# Side-chain changes in an antibody Fv designed against ketohydroxyglutarate aldolase

The target, ketohydroxyglutarate aldolase from Azospirillaceae (possibly a single domain of it): MPKITVNVLIADDKMDKFDEVIRACRRAGLQVEQEMPLTGTVTGLIESDVFDSLREIEGVSAVEVSRHIRTPPPIDQIQ

The starting Fv: VH: EVQLVESGGGLVQPGGSLRLSCAASGFTLDDYGIHWVRQAPGKGLEWVASIYLDIDRISYADSVKGRFTISADTSKNTAYLQMNSLRAEDTAVYYCARDTDPGTSNNYNGAIAYWGQGTLVTVSS VL: DIQMTQSPSSLSASVGDRVTITCRASQSVGSLLAWYQQKPGSAPSLLIYSATNLQSGVPSRFSGSRSGTDFTLTISSLQPEDFATYYCQQYYPKPPWTFGQGTKVEIK

Binder residues carry the prefix H: (heavy chain) or L: (light chain), and unprefixed residues belong to the target. Numbering is sequential along each chain and follows no antibody scheme. All structures and binding effects were computed, and however credible they seem, none was measured.

The site had two chemically different sides. The heavy chain met a helix bearing Arg23, Arg26 and Arg27, using aspartates to pair with its charges and other side chains to pack along it. The light chain covered Ala28, Val50 and Ser53 and reached the acidic Glu47 and Asp49. Each variant was compared with the working design, the best obtained up to that point.

## 1. L:L32Q

In CDR-L1, L:Leu32 packed against Ala28. Replacing it with glutamine was predicted to weaken binding greatly, and no reliable pose emerged. An alanine methyl group offers an amide no hydrogen-bonding partner, so this spot probably needed a nonpolar side chain.

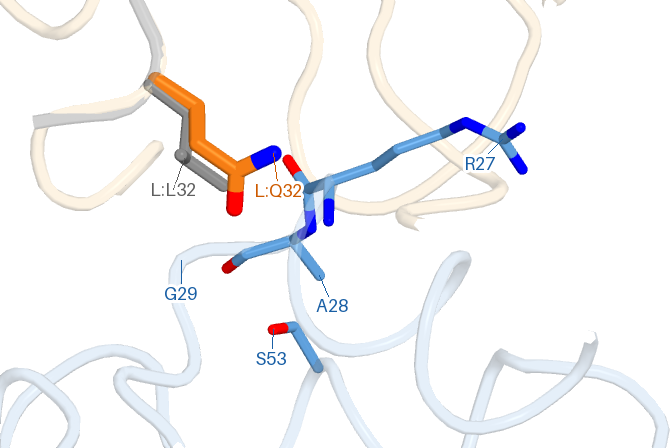
L:L32Q, laid onto the earlier pose near Arg27, Ala28 and Gly29, with the old side chain gray, the new one orange and target residues blue. Throughout, dashed lines are the polar contacts of just the one model drawn; the discussion ignores those that don't recur across predictions.

## 2. H:G110I + L:L32I + L:P93Q

H:Gly110 in CDR-H3 grazed Arg27, L:Leu32 lay on Ala28, and L:Pro93 in CDR-L3 contacted Ala28 and Ser53. The variant was inferior by the score. The pose shifted: H:Ile110 found no stable partner, L:Ile32 rested on Gly29, and L:Gln93 kept only Ala28. H:Asp31 also lost its bonds to Arg23. Reshaping the surface over Ala28 may have displaced the binder, although no single change could be blamed.

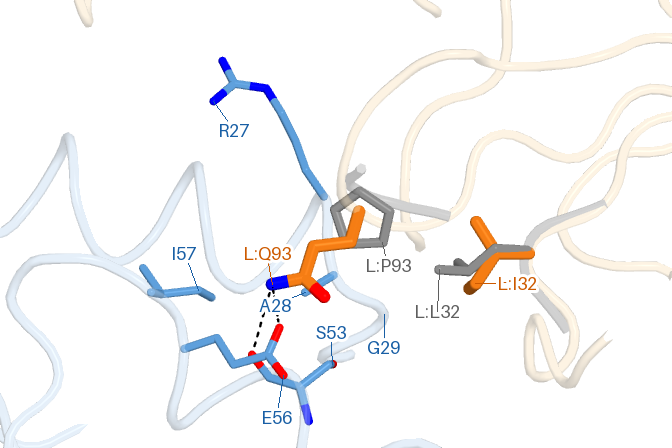
L:P93Q and L:L32I near Ala28, Gly29 and Ser53, with the old binder laid onto the new pose.

## 3. H:Y32F + H:Y52L + L:S28V

H:Tyr32 in CDR-H1 brushed Arg27, H:Tyr52 in CDR-H2 packed against it, and L:Ser28 in CDR-L1 hydrogen-bonded to Asp49. Together the changes were predicted to strengthen binding greatly, and this variant became the working design.

H:Phe32 remained peripheral, H:Leu52 still lay on Arg27, and L:Val28 packed against Asp49. H:Ile55 gained packing on Arg23 and Arg27, while the salt bridge from H:Asp31 to Arg23 and the contacts of H:Asp54 with Lys17 and Glu20 disappeared. The smaller leucine may have let CDR-H2 settle onto the aliphatic stems of the arginines, but the three contributions were not separated.

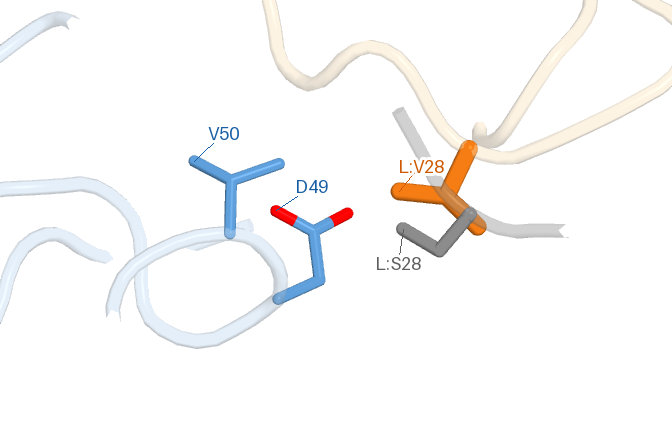
L:S28V beside Asp49 and Val50.

## 4. H:D54V

H:Asp54 in CDR-H2 formed a salt bridge with Arg27. With valine there, the design was far inferior by the score. H:Val54 packed on Arg23, H:Ile55 left Arg27, and the salt bridge between H:Arg57 and Glu58 broke. Nonpolar contact apparently could not replace a well-placed carboxylate beside this basic helix.

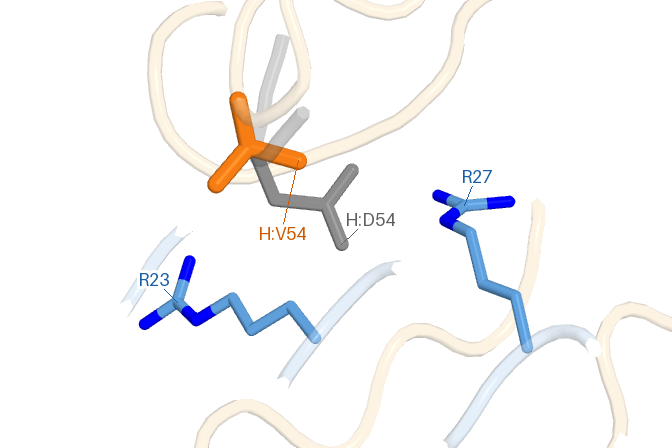
H:D54V with Arg23 and Arg27.

## 5. L:Y92K

L:Tyr92 in CDR-L3 lay against Val50 and Ser53. Lysine left predicted binding essentially unchanged, and the tyrosine was retained. L:Lys92 made no persistent target contact, which suggested that the ring's packing had contributed little.

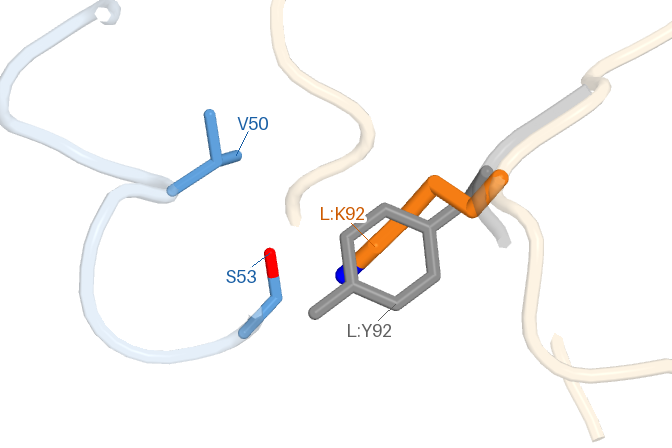
L:Y92K near Val50 and Ser53.

## 6. H:N106Q + H:Y108R + L:S31P

In CDR-H3, H:Asn106 contacted Gln31 and Val32, hydrogen-bonding to the latter's backbone, while H:Tyr108 lay across Arg26 and Arg27 and hydrogen-bonded to Arg27. In CDR-L1, L:Ser31 bonded to Glu47 through both backbone and side chain. The combination was predicted to weaken binding.

H:Gln106 lost hold of the target, H:Arg108 only skimmed Arg26, and L:Pro31 merely packed on Glu47. The lost hydrogen bonds, or a positive charge placed beside two arginines, could each have been responsible.

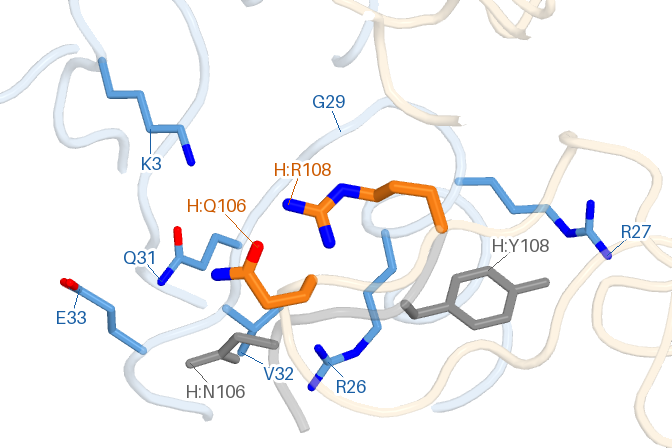
H:Y108R and H:N106Q near Arg26, Arg27, Gln31 and Val32.

## 7. H:G33K

H:Gly33 in CDR-H1 sat at the fringe of Arg27. Introducing lysine gave a variant that was much inferior by the score. H:Lys33 still hardly reached Arg27, and although H:Asp54 gained a salt bridge to Arg23, H:Ile55 came away from Arg23, Ala24 and Arg27. A long cationic side chain probably both crowded the neighboring loop and repelled the arginine.

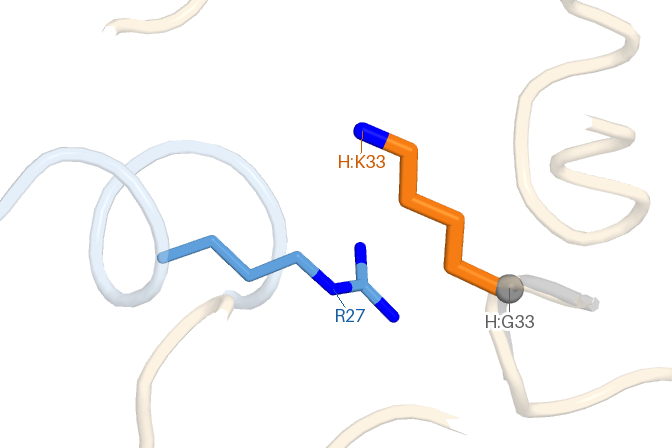
H:G33K beside Arg27, with the old binder laid onto the new pose.

## 8. H:G33S

The same glycine, marginally in contact with Arg27, was changed to serine. This was predicted to weaken binding. H:Ser33 stayed marginal, H:Asp54 again paired with Arg23, and H:Ile55 lost Arg27. Since even a small neutral side chain carried a cost, limited room or a backbone suited to glycine explained the position better than charge alone.

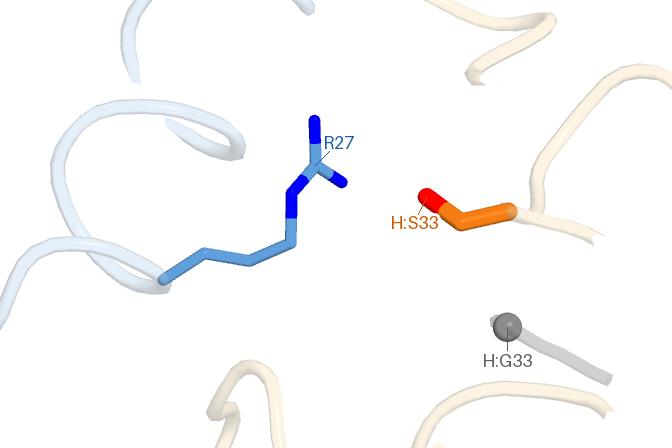
H:G33S beside Arg27.

## 9. H:D54E

H:Asp54, the salt-bridge partner of Arg27, was lengthened by one methylene group. A large weakening of binding was predicted. H:Glu54 bridged both Arg23 and Arg27 and touched Glu20, yet H:Leu52 lost Arg27 and H:Ile55 lost both arginines. Taken with the valine result, this suggested that the position needed aspartate's short reach as well as its charge.

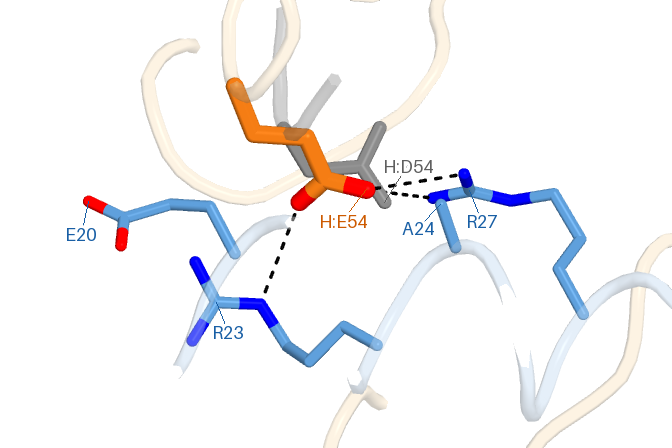
H:D54E among Glu20, Arg23, Ala24 and Arg27, with the old binder laid onto the new pose.

## 10. H:D99E + L:V28S + L:S31R

H:Asp99 in CDR-H3 paired with Arg27, L:Val28 packed on Asp49, and L:Ser31 hydrogen-bonded to Glu47. By the score, the variant was far inferior. H:Glu99 kept the salt bridge, L:Ser28 had no lasting contact, and L:Arg31 paired with Glu47 while lying against Asp49. The new ion pair may have been a poor exchange for the serine's hydrogen bonds and the valine's packing, but the contacts did not clearly account for so large a loss.

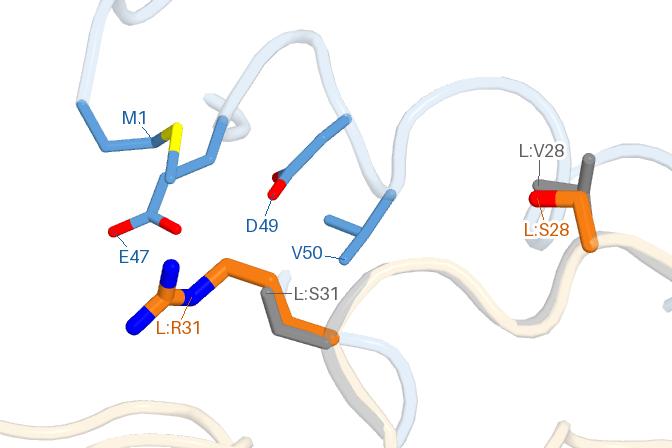
L:S31R and L:V28S near Glu47, Asp49 and Val50, with the old binder laid onto the new pose.

## 11. L:Y92L

Leucine took the place of L:Tyr92, which rested on Val50 and Ser53. The variant was about level by the score and was not adopted. Like lysine, leucine made no stable contact, so charged and nonpolar replacements both pointed to a permissive position.

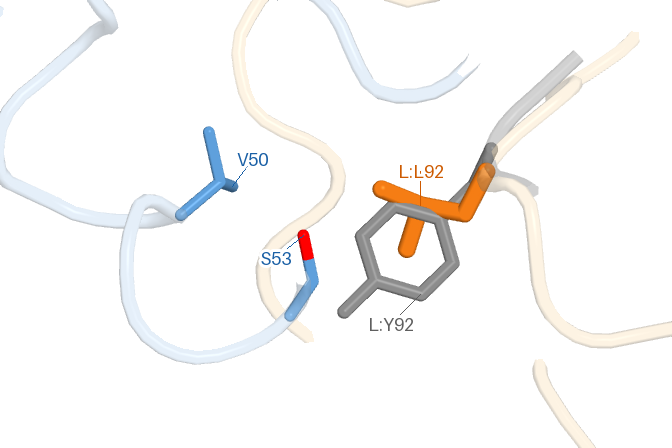
L:Y92L near Val50 and Ser53.

## 12. L:G30N + L:P93D + L:K94N

L:Gly30 in CDR-L1 lightly touched Glu47, Asp49 and Val50. In CDR-L3, L:Pro93 packed on Ala28, and L:Lys94 had no consistent partner. These changes were predicted to weaken binding severely, and the complex could not be modelled with confidence. Putting a carboxylate against Ala28 and removing a positive charge near an acidic surface were plausible, though untested, causes.

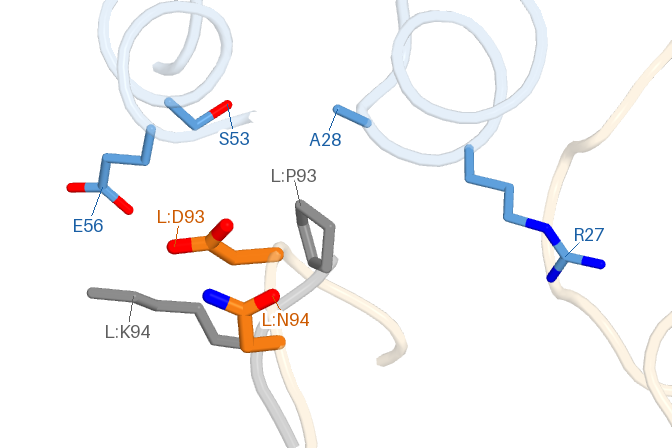
L:P93D and L:K94N, laid onto the earlier pose near Ala28, Ser53 and Glu56.

## 13. H:L52Y + L:V28S + L:K94R

H:Leu52, on Arg27, and L:Val28, on Asp49, reverted to their starting identities, while the unengaged L:Lys94 became arginine. The result was greatly inferior by the score.

H:Tyr52 packed on Arg27, L:Ser28 regained its hydrogen bond to Asp49, and L:Arg94 formed a salt bridge with Glu56. However, H:Ile55 lost both arginines. This was consistent with the leucine, the valine or both underlying the gain in variant 3, although the added arginine confounded the comparison.

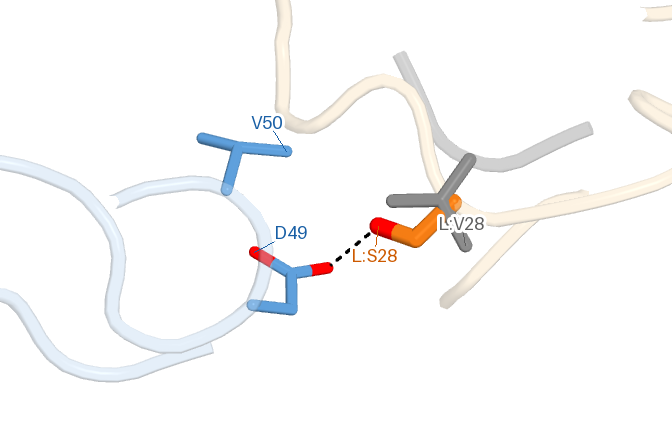
L:V28S beside Asp49 and Val50.

## 14. H:D99Y

H:Asp99, salt-bridged to Arg27, was replaced by tyrosine. Predicted binding stayed about the same, so the aspartate remained. H:Tyr99 packed on Arg27 and hydrogen-bonded to it. In CDR-H2, H:Leu52 and H:Ile55 lost their arginine packing, while H:Leu53 and H:Asp54 gained backbone hydrogen bonds to Lys17. These gains and losses seemed to cancel, and a negative charge was apparently dispensable here.

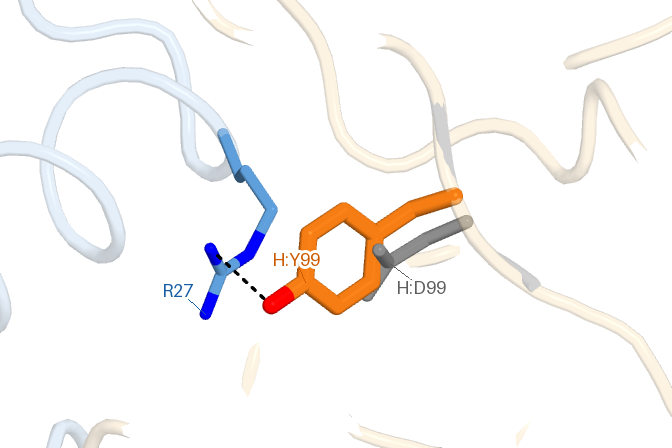
H:D99Y beside Arg27, with the old binder laid onto the new pose.

## 15. H:I55F

H:Ile55 in CDR-H2 nestled against Arg23, Ala24 and Arg27. Phenylalanine was predicted to weaken binding. H:Phe55 held no steady contact, and a new salt bridge from H:Asp54 to Arg23 did not compensate. The hollow above Ala24 probably suited a compact branched side chain better than a ring.

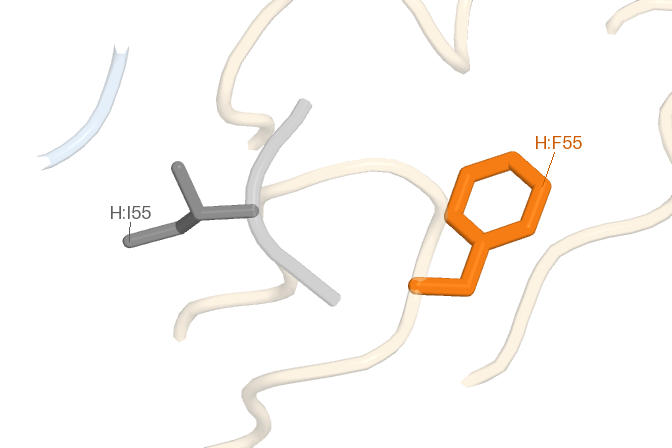
H:I55F, with the old binder laid onto the new pose and no target residue close enough to be drawn.

## 16. H:G110Q

H:Gly110 in CDR-H3 had no regular contact in the working design. The glutamine variant was superior by the score and became the new working design. H:Gln110 hydrogen-bonded to Arg27, although H:Asn106 lost its bond to the Val32 backbone. Glutamine probably supplied both the reach and the acceptor oxygen needed to meet the guanidinium group. Isoleucine, tried alongside other changes in variant 2, had offered no such acceptor.

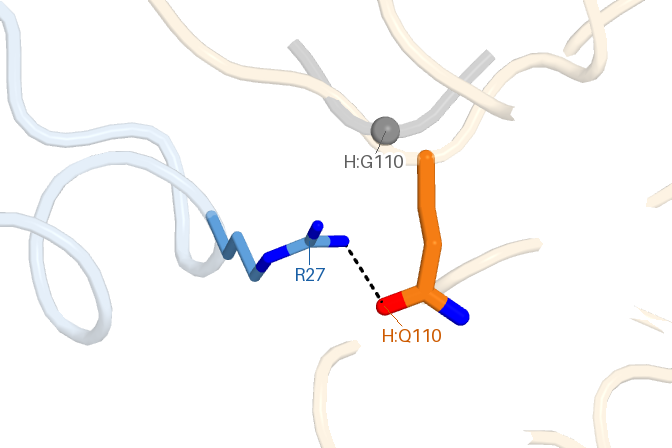
H:G110Q beside Arg27.

## 17. L:G30P + L:L32F + L:P93L

L:Gly30 skirted Glu47, Asp49 and Val50, while L:Leu32 and L:Pro93 both packed on Ala28. Enlarging all three was predicted to weaken binding greatly.

L:Pro30 contacted Val50, L:Phe32 covered Ala28 and Val50, and L:Leu93 lay on Ser53. Meanwhile, L:Val28 left Asp49, L:Ser31 lost its backbone bond to Glu47, and H:Gln110 lost Arg27. The combined bulk may have pushed the binder out of register.

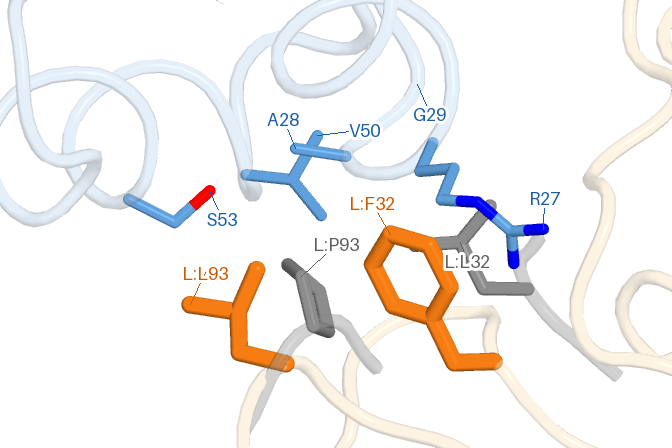
L:L32F and L:P93L around Ala28, Val50 and Ser53.

## 18. L:S31P

L:Ser31, with its backbone and side-chain hydrogen bonds to Glu47, was changed to proline on its own. This variant was inferior by the score. L:Pro31 only packed against Glu47. Proline has neither a backbone NH nor a hydroxyl to donate to a carboxylate, which probably explained this loss and may have contributed to that of variant 6.

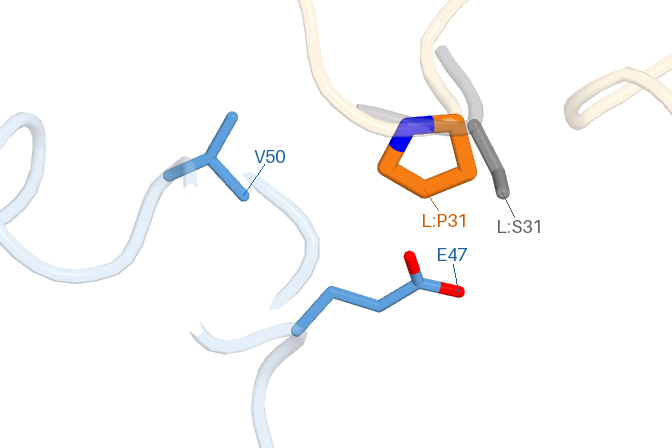
L:S31P near Glu47 and Val50.

## The final design and the target's preferences

The best design was variant 16, which carried H:Y32F + H:Y52L + H:G110Q + L:S28V. Its interface was modelled with confidence, and it was predicted to bind far more strongly than the starting Fv.

Its sequence: VH: EVQLVESGGGLVQPGGSLRLSCAASGFTLDDFGIHWVRQAPGKGLEWVASILLDIDRISYADSVKGRFTISADTSKNTAYLQMNSLRAEDTAVYYCARDTDPGTSNNYNQAIAYWGQGTLVTVSS VL: DIQMTQSPSSLSASVGDRVTITCRASQVVGSLLAWYQQKPGSAPSLLIYSATNLQSGVPSRFSGSRSGTDFTLTISSLQPEDFATYYCQQYYPKPPWTFGQGTKVEIK

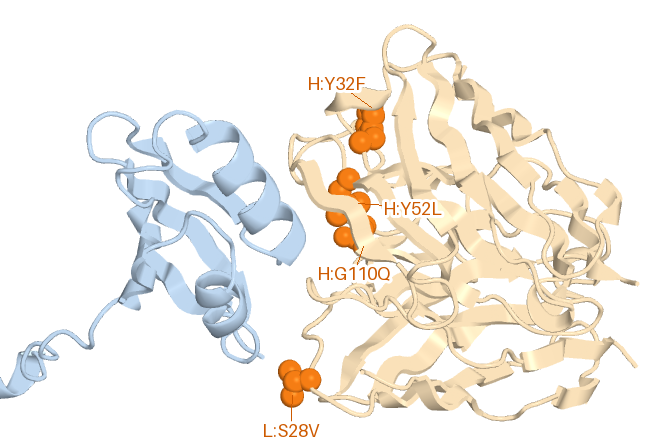
The whole final complex, with the target pale blue, the binder pale orange and the side chains that differ from the start as orange spheres.

The predictions favored a binder built around Arg27. H:Asp54, H:Asp99 and H:Gln110 supplied oxygen atoms to its charged group, while H:Leu52, H:Ile55 and H:Tyr108 packed against it. They favored a short acid at H:54, a compact branched hydrophobe at H:55, a hydrogen-bond acceptor with reach at H:110, and glycine at H:33. Tyrosine could stand in at H:99.

On the light chain, the predictions favored nonpolar cover for Ala28 from L:Leu32, and hydrogen-bond donors for Glu47 at L:31. L:92 tolerated both replacements tried. The support for H:Leu52, H:Tyr108, L:Val28 and L:Pro93 came only from combined changes, and the salt bridges from H:Arg57 to Glu58 and from framework L:Arg66 to Glu47 and Asp49 were never tested directly.

The computed outcomes argued against a side chain at H:33, a longer or nonpolar residue at H:54, a ring at H:55, proline at L:31, and polar groups or extra bulk over Ala28. They also argued against adding salt bridges for their own sake, since these repeatedly appeared in variants that lost close packing on the helix and were predicted to bind more weakly.